A tryptophan on a β-strand marks the site where a nanobody meets this target, a lipocalin-like domain-containing protein from Chitinophagaceae. Every structure and binding effect described here is computed, and none has been measured.

Target: MKTASRLLALLCLCALFSCRAEPVDYNDNTAAYLTMGQWKVRECVGDGVPAADLTAYSLQFTNDGHFTARRNGQVLEGNWDLRRHPDGQSLQLRLDDSNNELAPVSNTWSLRYSDPNELKLERSGAALHLGRP

Starting nanobody: EVQLVESGGGVVQPGGSLRLSCVASRIDFSDKGMAWYRQTPGNQRDWLATIMASGYLFYADSVKGRFTVSRDNAKNTVYLQMNSLRPEDTALYYCRDLAYGYWGQGTLVTVSS

The two are predicted to dock like this:
Amino acid sequence: MKTASRLLALLCLCALFSCRAEPVDYNDNTAAYLTMGQWKVRECVGDGVPAADLTAYSLQFTNDGHFTARRNGQVLEGNWDLRRHPDGQSLQLRLDDSNNELAPVSNTWSLRYSDPNELKLERSGAALHLGRP
Amino acid sequence: EVQLVESGGGVVQPGGSLRLSCVASRIDFSDKGMAWYRQTPGNQRDWLATIMASGYLFYADSVKGRFTVSRDNAKNTVYLQMNSLRPEDTALYYCRDLAYGYWGQGTLVTVSS
Repeated sequence: MKTASRLLALLCLCALFSCRAEPVDYNDNTAAYLTMGQWKVRECVGDGVPAADLTAYSLQFTNDGHFTARRNGQVLEGNWDLRRHPDGQSLQLRLDDSNNELAPVSNTWSLRYSDPNELKLERSGAALHLGRP
Repeated sequence: EVQLVESGGGVVQPGGSLRLSCVASRIDFSDKGMAWYRQTPGNQRDWLATIMASGYLFYADSVKGRFTVSRDNAKNTVYLQMNSLRPEDTALYYCRDLAYGYWGQGTLVTVSS
């Protein structure tokens, strides 16, 4: 129950119920999506983006605020944080070592779209699209 | 430079409670996530809980329901409230910021009868 407790079940009801229960928050699911499974860079375009093929990288985000980027045997590590603003959300990505081809990803990105299968991110002059492997 | 200082550790009986604090010395604390870890001698640090800048919370299964993270942005402080403490919770407890990955020096918690 959760809930409301005095209330039965069916799945159901009336409880009103509020009872300090956490709401189901579809609007706040981005952190959950990020930490489920792996992501691929589908596209990274714009100012300052090098010619390197960034679509070869897979990304993994973990509950402790770390992320890793992998290409073959190469592993790059960093930190992530999700911020809320009145006008939406932003994803902060910071690589531990920025002397690599993923340096353009190491930035703060406005979240334009998220669902379980894709994330569309923007910053001034650049766009980053993540999808599933 | 960001400086993180943990405090609130001490000796407590099993079943007791403690509240740890992590004070950050720099501006912009309100837009930074923080995480709590603990470490026993000879072992790597274990992640316990994260509060994102957005307020989103993650907890490790081993502490879920017993530990709660909160923050007071006016004091640049993140708290770890630890209830129903057990001997296996004995460890050095650390906080880490999510923006730069800096660590504090740790505060010792000892749970013993």

Residues are numbered sequentially along each chain, without an antibody numbering scheme. The tryptophan is the target's W80. Each candidate makes one substitution in the current lead, initially the starting nanobody.

## Candidate 1: F58R

F58, in the binder's CDR2, rests against target A31, T35, N63 and W80. Can the F58R variant out-bind the current lead?

Prediction: No, it falls far short. No reliable bound arrangement emerges. A flexible, charged arginine probably cannot replace an aromatic ring on this partly nonpolar patch.

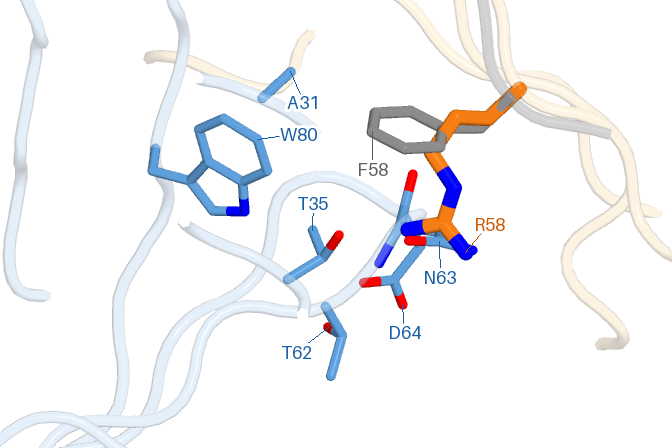
F58R laid onto the earlier pose near target A31, T35, N63 and W80, with the old side chain gray, the new one orange and target residues blue. Here and below, any dashes link polar atoms that lie close in one sampled model; the description keeps to bonds found in a majority of the models.

## Candidate 2: M52L

M52, also in CDR2, lies against target W80 and D81. What is M52L likely to do to binding?

Prediction: Likely enhance it. Leucine keeps the W80 contact and trades D81 for L82. Its branched, less flexible side chain may fit this hydrophobic spot better. M52L is carried forward.

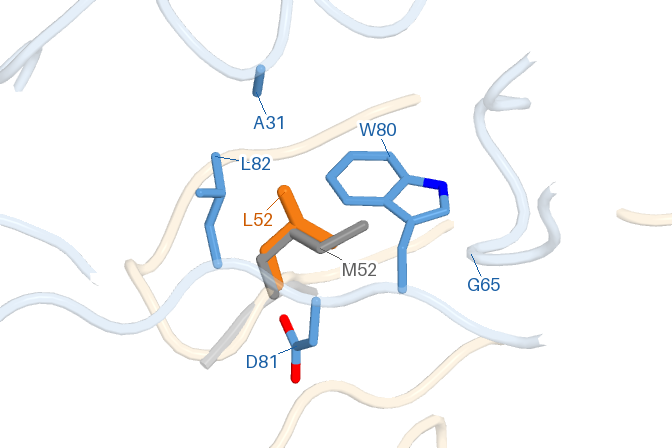
M52L with target W80, D81 and L82.

## Candidate 3: A99I

In the current lead, A99 of CDR3 only grazes target R94. Would A99I be a step backward for this binder?

Prediction: No, a large step forward. Isoleucine nestles against target N79, W80, D81, Q92 and R94, and its backbone hydrogen-bonds to N79. Filling this space apparently outweighs losing binder D31's salt bridge to target R83 and the packing of binder L52 and S54 against target L82. A99I joins M52L in the current lead.

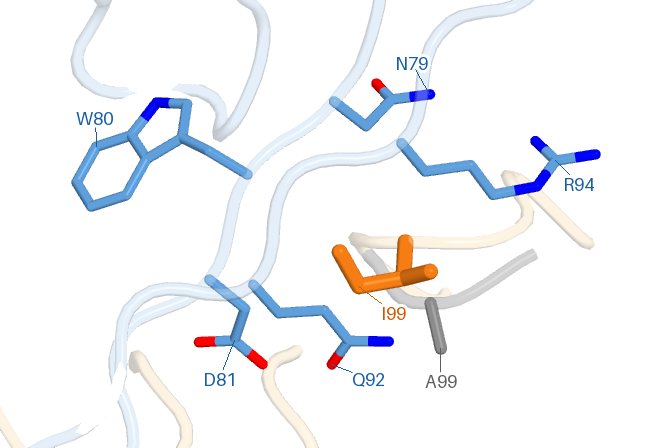
A99I with target N79, W80, D81, Q92 and R94.

## Candidate 4: S54R

S54 in CDR2 touches target R83 and shares a backbone hydrogen bond with target L82. Should we expect S54R to leave binding intact, or change it?

Prediction: Change it, for the worse. Arginine keeps those interactions and adds a salt bridge to target D28 and a hydrogen bond to Q89. These gains do not explain the decline, though a positive charge beside target R83 may be costly.

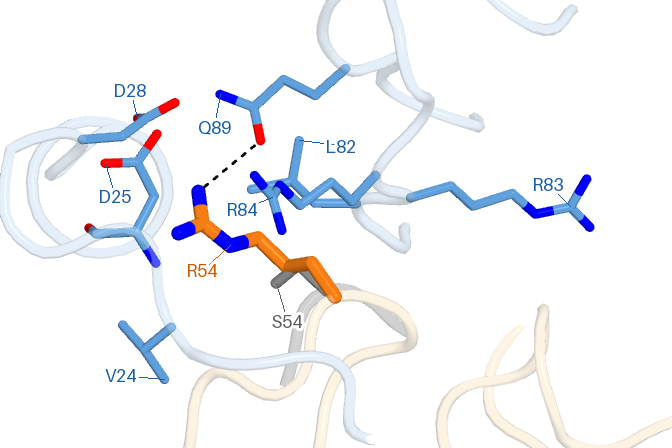
S54R with target D28, L82, R83 and Q89.

## Candidate 5: L98F

L98 in CDR3 brushes target D64, G65, N79, W80 and D81. Can L98F be regarded as beneficial for engagement of the target?

Prediction: No, it is highly detrimental. The ring settles against target D64 and G65, while binder I99 loses its hydrogen bond to N79 and its packing against W80 and D81. The extra bulk seems to dislodge this neighbor.

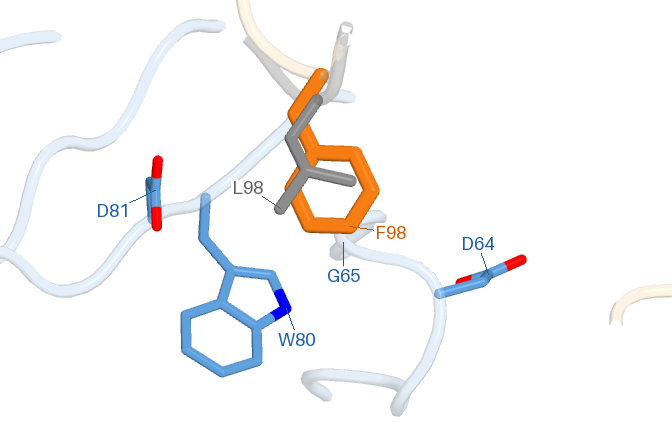
L98F with target D64, G65, W80 and D81.

## Candidate 6: T50A

T50 in CDR2 hydrogen-bonds to the backbone of target N63. What is the verdict on T50A?

Prediction: Unfavorable, with weaker binding. Alanine has no hydroxyl to make that bond and hardly reaches N63, which is the likely cost. Binder R96 also loses its bond to the target's D64 backbone.

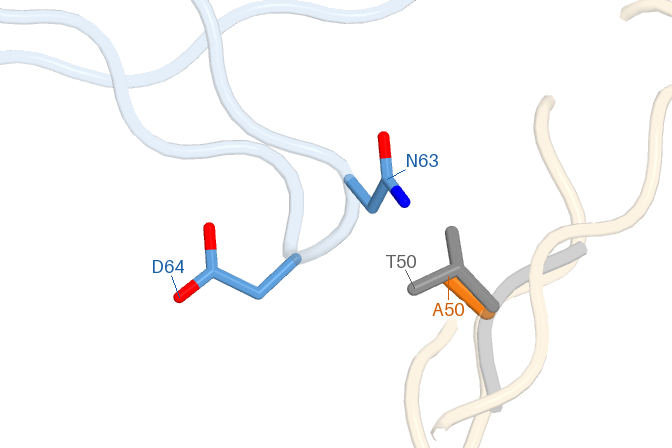
T50A with target N63 and D64.

## Candidate 7: R96L

R96 in CDR3 hydrogen-bonds to target N79 and the backbone of D64. Can the R96L variant out-bind the current lead?

Prediction: No, it falls short. Leucine finds no lasting target contact, and the backbone bond to target N79 shifts from binder I99 to L98. Arginine's reach and hydrogen-bond donors probably suit this polar spot.

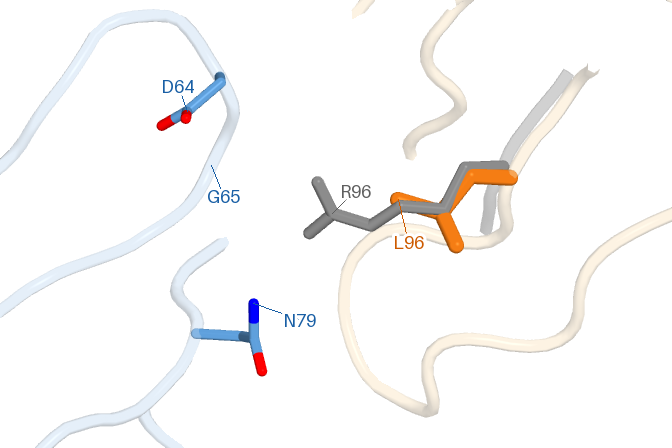
R96L with target D64, G65 and N79.

## Candidate 8: L98M

Binder L98 sits lightly between the target's D64–G65 stretch and its N79–D81 strand. What is L98M likely to do to binding?

Prediction: Likely diminish it. Methionine leans on target D64 and G65, and binder R96 loses its bond to the D64 backbone. The longer side chain may be awkward to accommodate here.

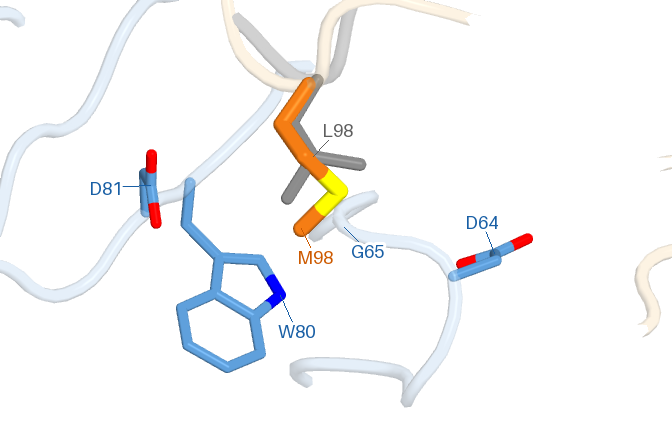
L98M with target D64, G65, W80 and D81.

## Candidate 9: L98E

The light contacts of binder L98 include two target aspartates, D64 and D81. Would L98E be a step backward?

Prediction: Yes, binding worsens sharply. The complex cannot be modelled with confidence. Repulsion between glutamate and those aspartates is a plausible cause.

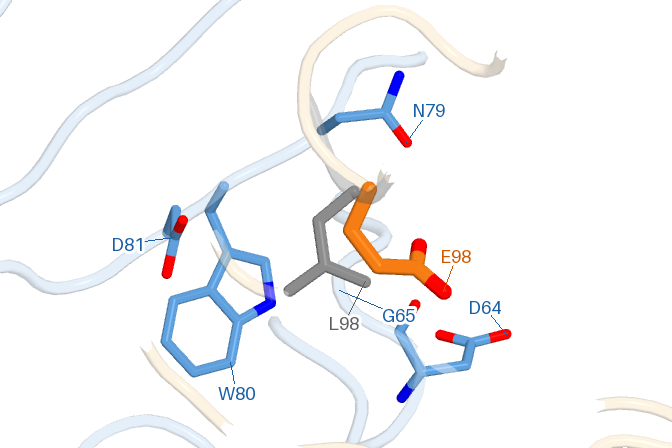
L98E laid onto the earlier pose near target D64, G65 and D81.

## Candidate 10: Y56F

Y56 in CDR2 rests against A31 in a target helix. Should we expect Y56F to leave binding intact, or change it?

Prediction: Leave it essentially intact. Phenylalanine keeps the A31 contact, suggesting that the hydroxyl contributes little. The current lead retains Y56.

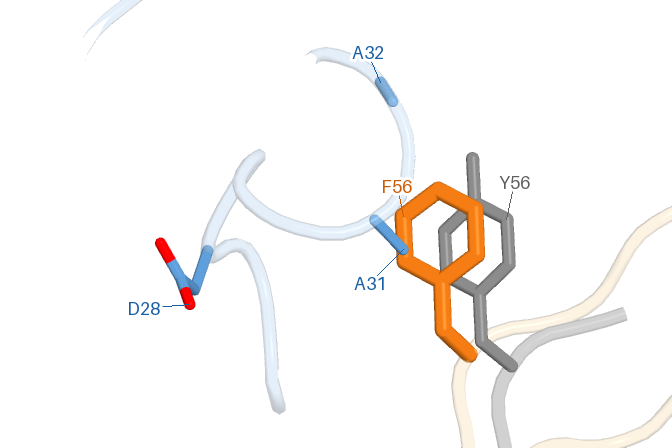
Y56F with target D28, A31 and A32.

## Candidate 11: Y56V

Valine would replace the whole ring that binder Y56 lays against target A31. Can Y56V be regarded as beneficial?

Prediction: No, it is inconsequential. Valine scarcely reaches A31, and binder F58 loses contact with target T35. Even the ring at 56 appears dispensable, but the substitution is not adopted.

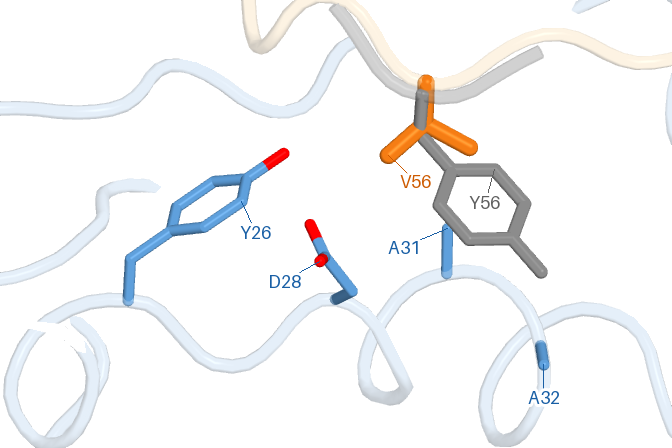
Y56V with target D28, A31 and A32.

## Candidate 12: K32Y

K32 in CDR1 holds its positive charge close to target R83. What is the verdict on K32Y?

Prediction: Neutral, with binding about unchanged. Tyrosine removes the like-charge pairing but only skims target D81 and R83. Any repulsion was probably mild, and K32 stays.

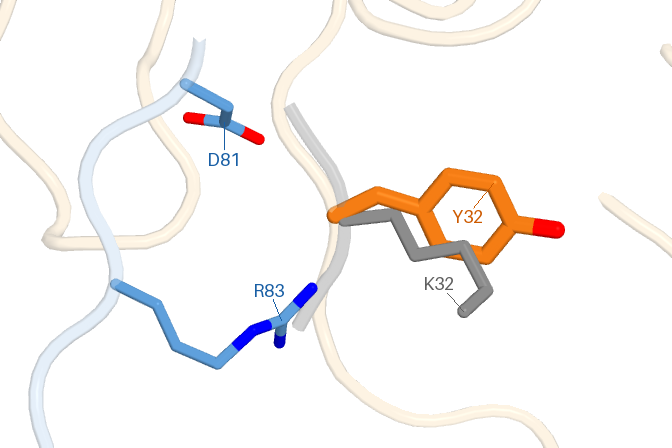
K32Y with target D81 and R83.

## Candidate 13: Y100L

Y100 in CDR3 lies against target R94. Can the Y100L variant out-bind the current lead?

Prediction: No, it roughly ties. Leucine also rests on R94, and binder R96 gains contact with target H66. An aromatic ring seems unnecessary here, though the current lead keeps Y100.

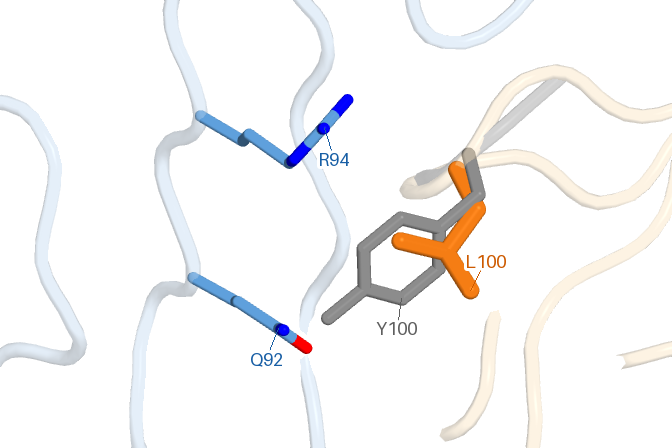
Y100L with target Q92 and R94.

## Candidate 14: L98V

Valine would shorten binder L98, which lightly touches target D64, G65 and N79 through D81. What is L98V likely to do to binding?

Prediction: Likely nothing, so L98 stays. Valine contacts target G65. Binder R96 loses its bond to the D64 backbone, so that loss alone is unlikely to explain the T50A or L98M results. Position 98 seems to accept compact nonpolar side chains.

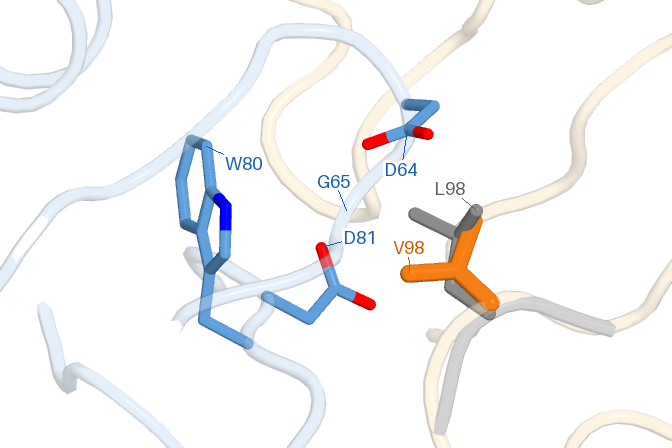
L98V with target D64, G65, W80 and D81.

## Candidate 15: I99K

Binder I99 fits against target N79, W80, D81, Q92 and R94, with a backbone bond to N79. Would I99K be a step backward?

Prediction: Yes, a long way back. No convincing complex is found. Lysine probably loses the branched hydrophobic fit while bringing a positive charge close to target R94.

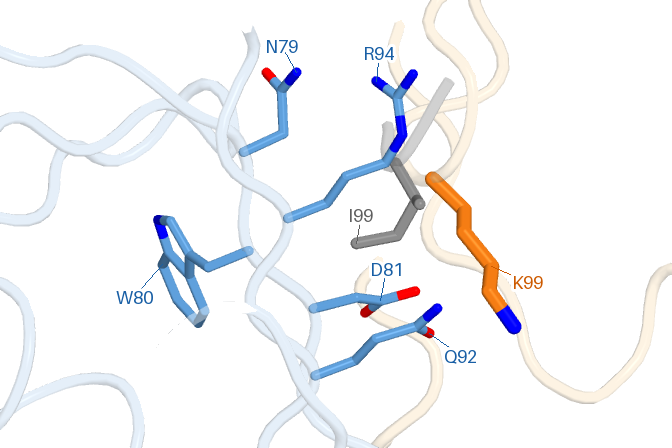
I99K laid onto the earlier pose near target W80, D81 and R94.

## Candidate 16: S54V

Binder S54 bonds to target L82 through its backbone and touches R83. Should we expect S54V to leave binding intact, or change it?

Prediction: Leave it about as it is. Valine preserves the backbone bond and contacts target L82, R83 and R84, while binder L52 regains L82. A small uncharged side chain seems sufficient, and S54 is retained.

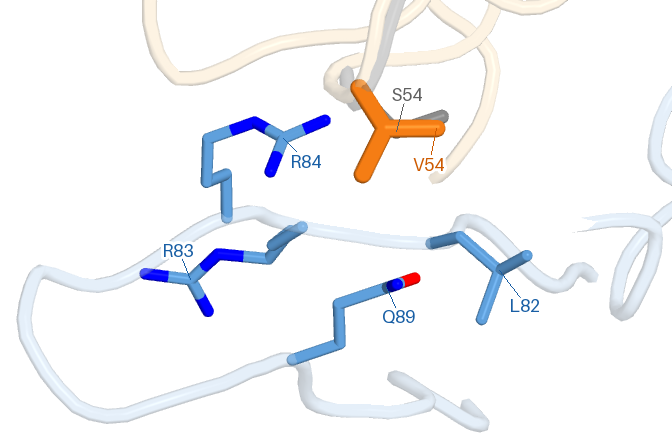
S54V with target L82, R83 and R84.

## Candidate 17: I99P

Binder I99 uses its backbone to bond with target N79 and its side chain to meet the surface around W80. Can I99P be regarded as beneficial?

Prediction: No, it is strongly detrimental. Proline makes only a backbone bond to target R94. It lacks both an amide hydrogen and isoleucine's reach, which probably explains the lost interactions. Contacts gained by binder D31, S54 and R96, with target R83, R84 and H66 respectively, do not compensate.

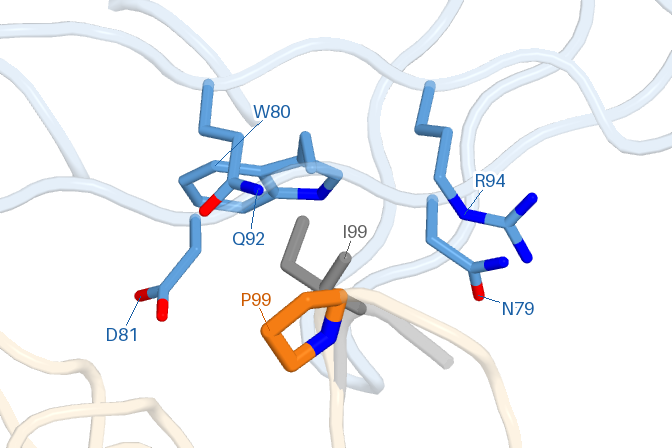
I99P with target N79, W80, D81, Q92 and R94.

## What this target wants from a binder

The best design is M52L/A99I, predicted to bind far better than the starting nanobody, with a confidently modelled interface.

Final nanobody: EVQLVESGGGVVQPGGSLRLSCVASRIDFSDKGMAWYRQTPGNQRDWLATILASGYLFYADSVKGRFTVSRDNAKNTVYLQMNSLRPEDTALYYCRDLIYGYWGQGTLVTVSS

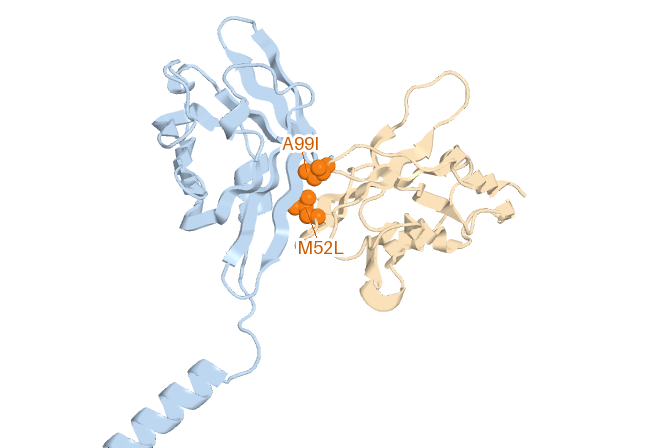
The final complex, with the target pale blue, the binder pale orange and the M52L/A99I side chains as orange spheres.

The predictions favor hydrophobic side chains around target W80: isoleucine at binder position 99, leucine at 52 and phenylalanine at 58. They also favor keeping binder T50 and R96 as hydrogen-bonding partners for the target's N63 backbone and N79. Backbone bonds from binder G33, A53 and S54 to target D81 and L82 persist in the final model.

Binder position 98 is predicted to suit leucine or valine, and 54 a small uncharged residue. Positions 32, 56 and 100 tolerate the substitutions tried, without predicted gain.

The predictions argue against arginine at 54 or 58, longer, bulkier or acidic side chains at 98, and lysine or proline at 99. Added contacts alone, even a salt bridge, do not ensure better predicted binding.